The target is a DUF306 domain-containing protein from Corynebacterium.

Target sequence: MKRALLLAPVMLLAACSSPQQWHVVGVYTDPEAPVARNTGGASVTFSGSSFSGTTGCAEVSGEFEGDDTVRLHDVTVGDPGDCAGWGRHIHDQLVPLLHDDTEFTVTRPTDTDLVLTLLSDAVDAPAVKLRTW

Starting minibinder sequence: SEEEKDRIRDLIVEKFGLEYDEDEMPDMSDPELKLHFKLLEALERMDVVDYPLSEELLETYRKIAEADSIEEAIKIYREYRIAFKARELAERAA

Modelled complex:
């Protein structure tokens, strides 16, 4: 009786270093619009100086630079298609922020919370809250 | 303290009845619901965007808890935000 010993290839294990996925849990852009209380599935993953994710309706990707203040570049936003509901609401609130040269102040209230606030002279500057788990 | 802030925020939510079903989009044509959501957003911005907690922010929470109406609560918030922004601009000019 013969057992085959399978030599599993030693994979270069990048899986343990997978970037954290950050979920959009608050969008504070237009004070005359409803607060986004449903995430709509919007999320982002950071890898080095790159980001990729979804608005809930469209794929989004780009590059960023900085740490406590970040500037976006090479931003691409895909086609939202026939998206509706909270996902479309969140997408429509995020798109004006998702372009080249957008700058955010980064605040980290906790190890699992991230707040991006548009660098702006406006009294109520747009902001996005992200959470990872 | 963060515990005092959280207690005051809970009192504001109870006082003005700001609890809402997360799955329901408000009727944007209803001005009363619009005021409720504007106050909710103000509280969330104070809790999240205006981090870290300062004495001025904590006092703003106290004043909002004592407001006689949602309109007055929103006015208190806006005065705080205008003052905050004016200091930020003054520091930039210095």
């Amino acid at each position: 009786m013969k057992r085959a010993l399978l030599l599993a290839p030693v994979m270069l294990l990048a899986a343990c270093s997978s970037p954290q996925q950050w979920h959009v849990v608050g969008v504070y852009t237009d004070p005359e619009a409803p607060v986004a209380r449903n995430t709509g599935g919007a999320s982002v993953t950071f890898s080095g100086s790159s980001f990729s994710g979804t608005t809930g309706c469209a794929e989004v990707s780009g590059e960023f630079e900085g740490d406590d203040t970040v500037r976006l570049h090479d931003v691409t936003v895909g086609d939202p298609g026939d998206c509706a509901g909270w996902g479309r609401h969140i997408h429509d609130q995020l798109v004006p922020l998702l372009h080249d040269d957008t700058e955010f102040t980064v605040t980290r209230p906790t190890d699992t919370d991230l707040v991006l606030t548009l660098l702006s002279d406006a009294v109520d500057a747009p902001a996005v809250k992200l959470r990872t788990w | 303290s963060e515990e005092e802030k959280d207690r005051i925020r809970d009192l504001i939510v109870e006082k003005f009845g700001l609890e809402y079903d997360e799955d329901e989009m408000p009727d944007m044509s209803d001005p009363e619901l619009k005021l409720h959501f504007k106050l909710l957003e103000a509280l969330e911005r104070m809790d999240v965007v205006d981090y870290p907690l300062s004495e001025e922010l904590l006092e703003t929470y106290r004043k909002i808890a004592e407001a006689d109406s949602i309109e007055e609560a929103i006015k208190i918030y806006r005065e705080y935000r205008i003052a905050f922004k004016a200091r930020e601009l003054a520091e930039r000019a210095a």

All structures and changes in binding described here were predicted by computation, and none was confirmed by measurement.

## Candidate 1: L89M

L89, in the binder's fourth helix, rested against target D121. The model suggested that L89M left affinity about where it was. Methionine made the same contact, and the starting design remained the baseline.

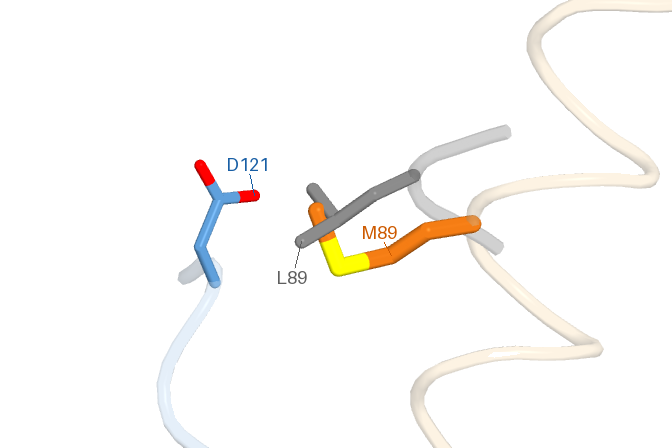
L89M beside target D121, with the old side chain gray, the new one orange and target residues blue, as in all close-ups. Here and below, any dashes link polar atoms that lie close in one sampled model; the discussion ignores those that don't recur across predictions.

## Candidate 2: M25L

Binder loop residue M25 lay against target W86 and H89. For predicted binding, M25L was beneficial and entered the baseline. Leucine kept these partners and added target G85; its branched, less flexible side chain may have fitted the aromatic patch more snugly.

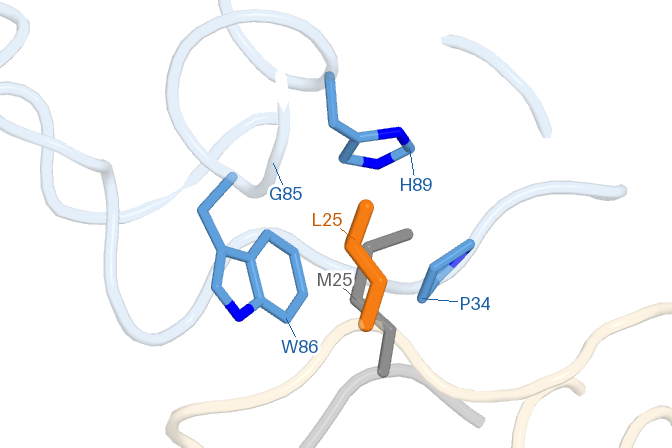
M25L with target P34, G85, W86 and H89.

## Candidate 3: E41W+R45Y

In the binder's second helix, E41 touched target P31 and V35, while R45 met target Y28 and D124 and hydrogen-bonded to the Y28 backbone. The variant's predicted affinity came out ahead, and both mutations were carried forward.

W41 added target Y28, D30 and D124, with a hydrogen bond to the D30 backbone. Y45 lay against target Y28, D124 and A125, bonding to the A125 backbone. Broad rings with hydrogen-bond donors plausibly suited this mix of nonpolar surface and exposed backbone.

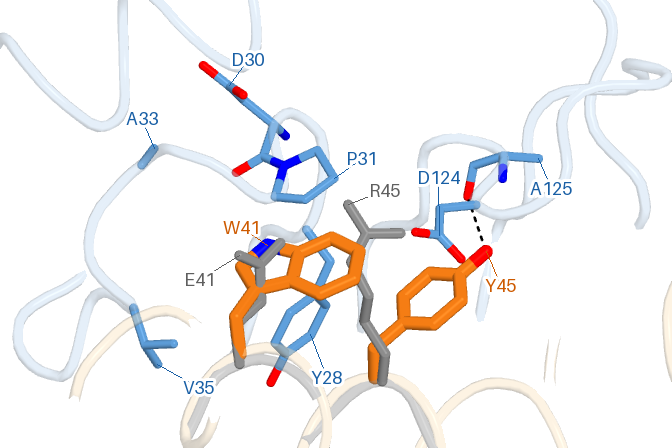
E41W+R45Y with target Y28, D30, P31, V35, D124 and A125.

## Candidate 4: W41V

Binder W41 spanned target Y28, D30, P31, V35 and D124. W41V left a weaker predicted binder and was dropped. Valine reached only V35 and could not make the side-chain hydrogen bond, suggesting that being hydrophobic was not enough here.

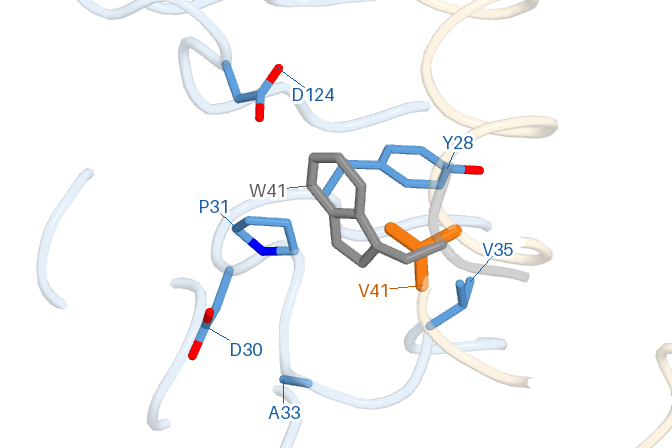
W41V with target Y28, D30, P31, V35 and D124.

## Candidate 5: Y20W+Y45N

Binder loop residue Y20 bonded to the target's V35 backbone and touched its R37; binder Y45 covered target Y28, D124 and A125. The model suggested that Y20W+Y45N lowered affinity, so neither was kept. Both replacements only grazed the target and lost their backbone hydrogen bonds. Either could have been responsible.

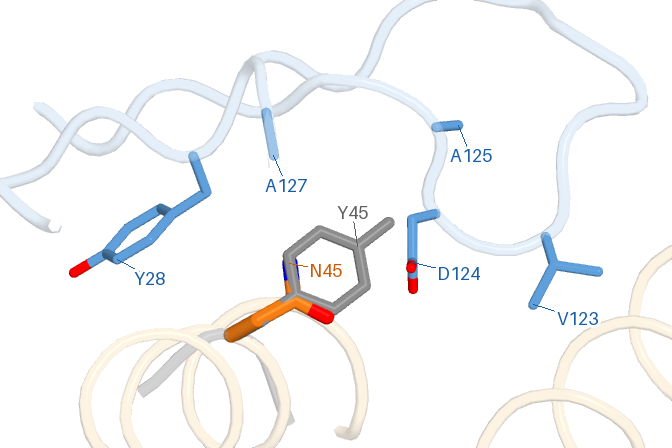
Y45N with target Y28, D124 and A125.

## Candidate 6: Y45R

This mutation restored arginine where the binder's tyrosine met target Y28, D124 and A125. For predicted binding, Y45R was detrimental, and tyrosine stayed. Arginine still bonded to the A125 backbone but no longer nestled against that residue. With W41 present in both designs, the comparison suggested that the ring's packing mattered in its own right.

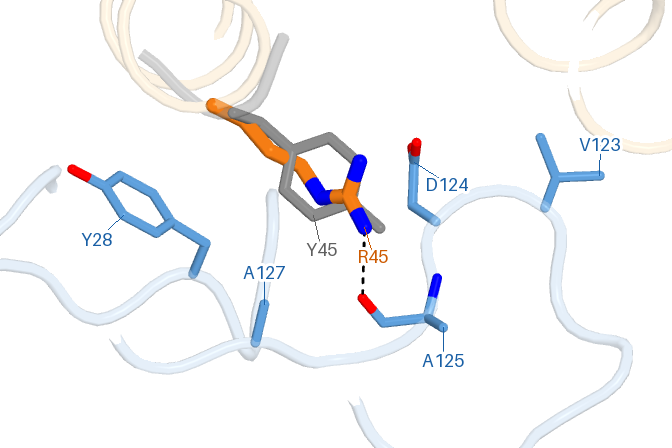
Y45R with target Y28, D124 and A125.

## Candidate 7: E44Y+Y77R

Binder E44, in the second helix, hydrogen-bonded to target Y28 and formed a salt bridge with target R37. Binder Y77, in the fourth, bonded to target D124. Predicted affinity came out about even, leaving the baseline unchanged.

Y44 lay against target Y28, V35 and R37, hydrogen-bonding to the last. R77 formed a salt bridge with target D124 while binder R78 lost its own. Gains and losses may have cancelled.

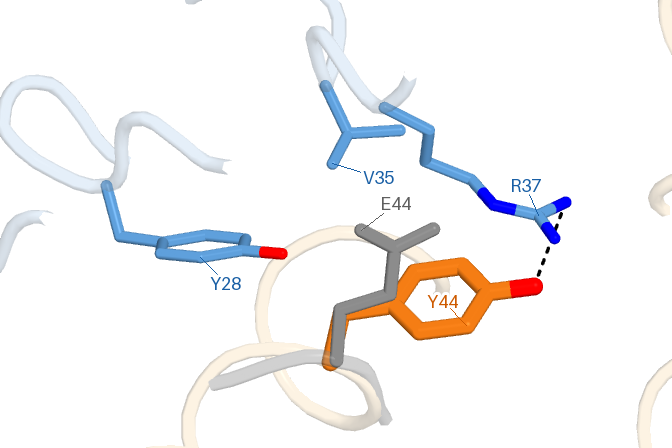
E44Y with target Y28, V35 and R37.

## Candidate 8: P26N

Binder loop residue P26 touched target P34 and W86. P26N left a binder predicted to be about as good, and was not adopted. Asparagine made no lasting contact, and binder L25 traded target G85 and H89 for P34. The loop seemed able to rearrange at little cost.

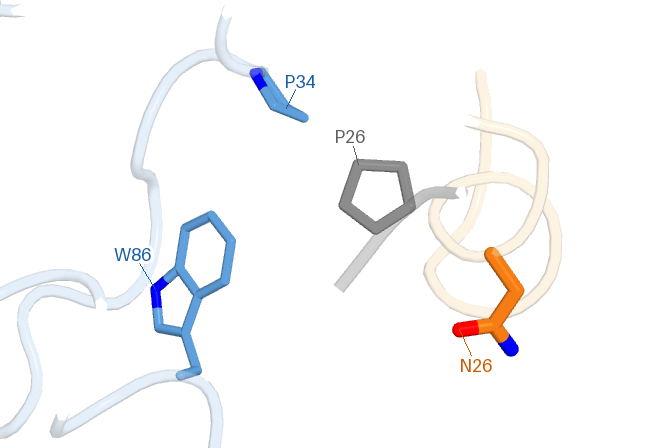
P26N with target P34 and W86.

## Candidate 9: L25Y+K38R

Binder L25 contacted target G85, W86 and H89, and K38, in the binder's second helix, paired with target E32. The model suggested that L25Y+K38R left affinity roughly unchanged, so the baseline stood. Y25 exchanged target G85 for P34 and hydrogen-bonded to H89. R38 preserved the salt bridge, as expected of another long, positive side chain.

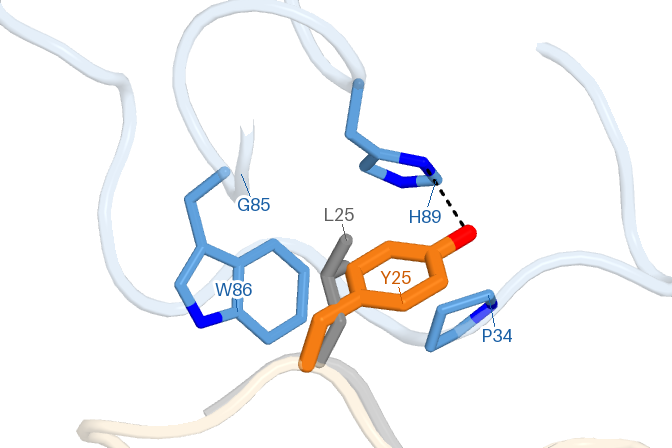
L25Y with target P34, G85, W86 and H89.

## Candidate 10: L25I+W41S

Binder L25 sat against target G85, W86 and H89, while W41 stretched across target Y28, P31 and their neighbors. For predicted binding, L25I+W41S was detrimental and was discarded. I25 swapped target H89 for P34, and S41 merely brushed target A33 and V35. Given the valine result, losing tryptophan was the likelier cause, though isoleucine was not tested alone.

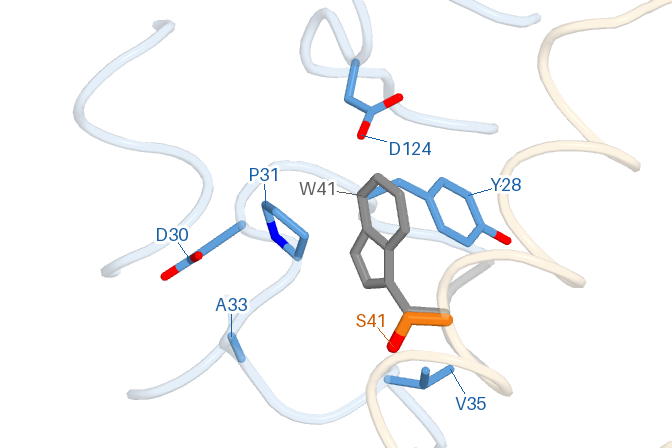
W41S with target Y28, D30, P31, A33, V35 and D124.

## Candidate 11: Y77R

Binder Y77, which touched and hydrogen-bonded to target D124, was now mutated alone. The variant's predicted affinity came out about even, and tyrosine was retained. Arginine formed a salt bridge instead, perhaps adding little because binder R81 already paired with that aspartate.

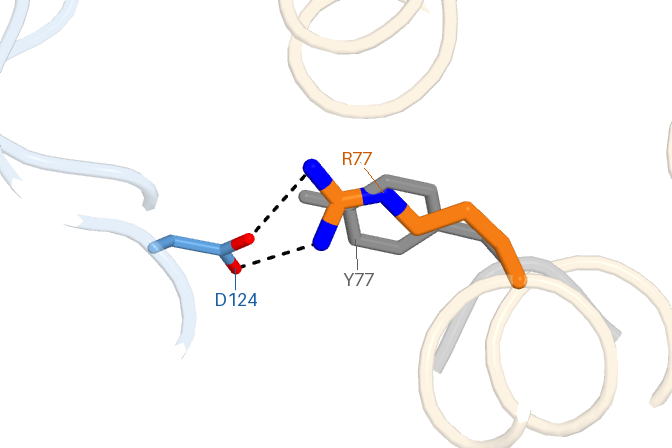
Y77R with target D124.

## Candidate 12: R81L+L89K

In the binder's fourth helix, R81 bonded to the target's V123 backbone and paired with D124, while L89 touched target D121. R81L+L89K left a weaker predicted binder and was set aside. L81 still touched V123 but lost both polar interactions, and K89 found no stable partner despite the nearby aspartate. Losing arginine's bonds was a plausible cause, but the pair was never separated.

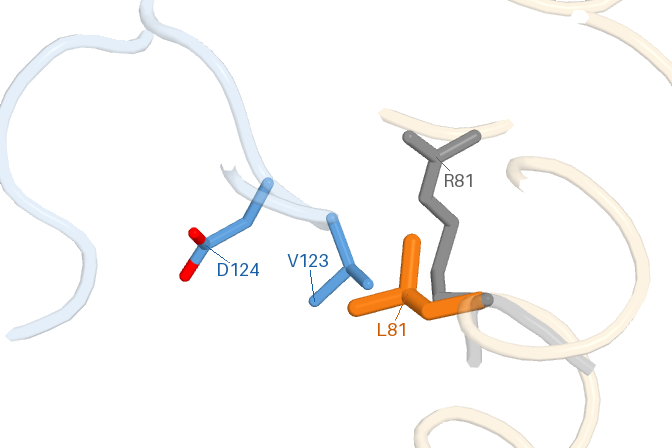
R81L with target V123 and D124.

## Candidate 13: S29D+F37R

Binder loop residue S29 had no persistent target contact; F37, in the second helix, leaned on target P34. The model suggested that S29D+F37R left affinity much as before, and neither was kept. D29 also stayed clear of the target, and the new arginine still met P34, so that contact apparently needed no aromatic ring.

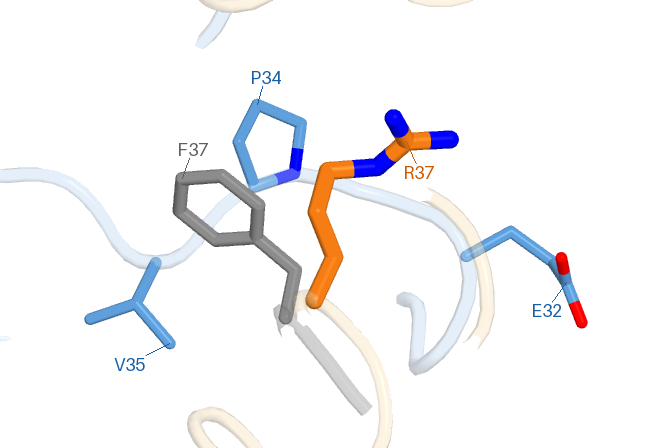
Binder mutation F37R with target E32, P34 and V35.

## Candidate 14: K38H+E44I

Binder K38 paired with target E32, and binder E44 bonded to target Y28 and R37. For predicted binding, K38H+E44I was detrimental, so the baseline held. H38 touched target P31 and I44 touched target Y28 and V35, but both salt bridges vanished. Since tyrosine had been tolerated at 44, the shorter, mostly neutral histidine was a reasonable but unproven suspect.

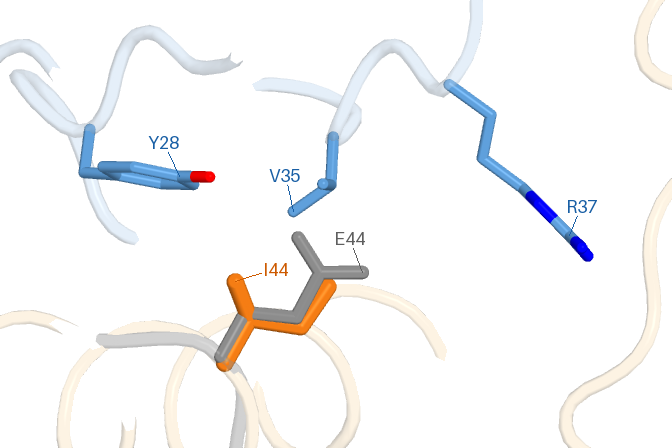
E44I with target Y28, V35 and R37.

## Candidate 15: M28F

Binder loop residue M28 rested on target P34. The predicted affinity of M28F came out about even, and methionine stayed. Phenylalanine also reached target H89, but binder K34 lost its salt bridge to target E32, possibly offsetting the gain.

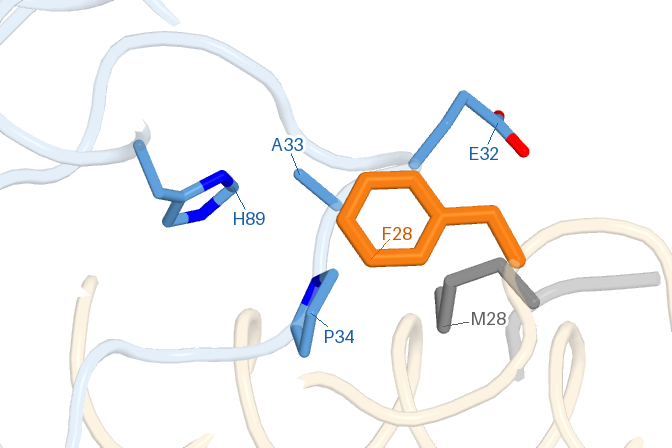
M28F with target E32, P34 and H89.

## Candidate 16: F37M+E44R

Binder F37 touched target P34, while binder E44 hydrogen-bonded to target Y28 and paired with target R37. F37M+E44R left a stronger predicted binder and became the baseline. M37 kept the P34 contact, and R44 lay against Y28 without either of glutamate's polar bonds. These contacts did not explain the gain, and neither mutation could be credited alone.

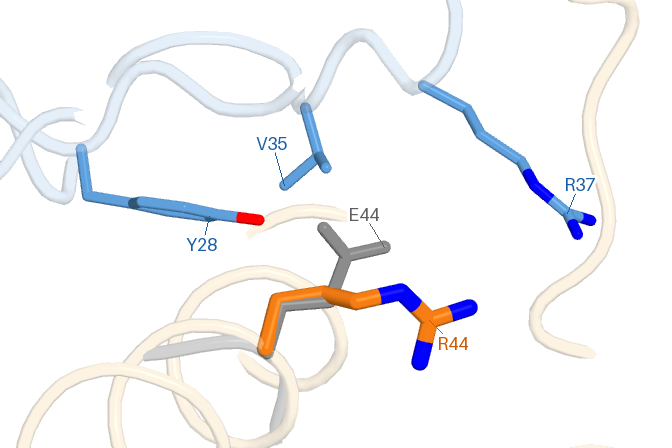
E44R with target Y28, V35 and R37.

## What the target wants

The best design was candidate 16, carrying M25L+F37M+E41W+E44R+R45Y. It was predicted to bind far better than the start, with a confidently modelled interface.

Final sequence: SEEEKDRIRDLIVEKFGLEYDEDELPDMSDPELKLHMKLLWALRYMDVVDYPLSEELLETYRKIAEADSIEEAIKIYREYRIAFKARELAERAA

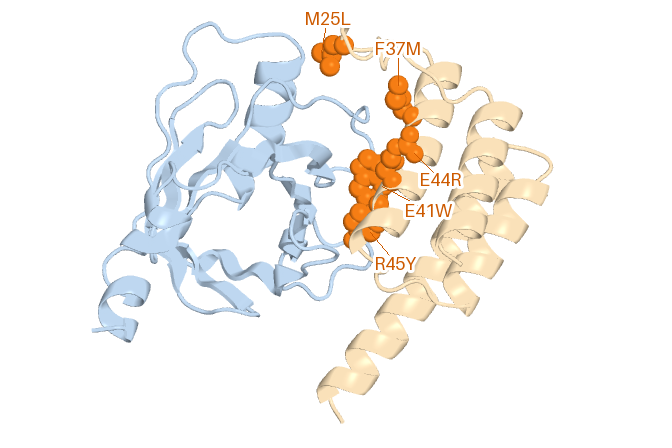
The final complex, with the target pale blue, the binder pale orange and side chains that differ from the start as orange spheres.

The predictions most clearly favored large aromatic hydrogen-bond donors in the binder's second helix: tryptophan at 41 and tyrosine at 45, covering target Y28 and bonding to the backbones of target D30 and A125. They also favored leucine over methionine at binder position 25, against target W86 and H89.

Evidence from paired mutations pointed, less firmly, to keeping the binder's Y20 against the target's V35 backbone, lysine or arginine at 38 facing target E32, and R81 facing target V123 and D124. Binder M37 and R44 were favored as a pair, while positions 26, 28 and 77 tolerated the alternatives tried.

The predictions argued against small side chains at binder position 41, against giving up the ring at 45, and, tentatively, against removing the positive charges at 38 and 81.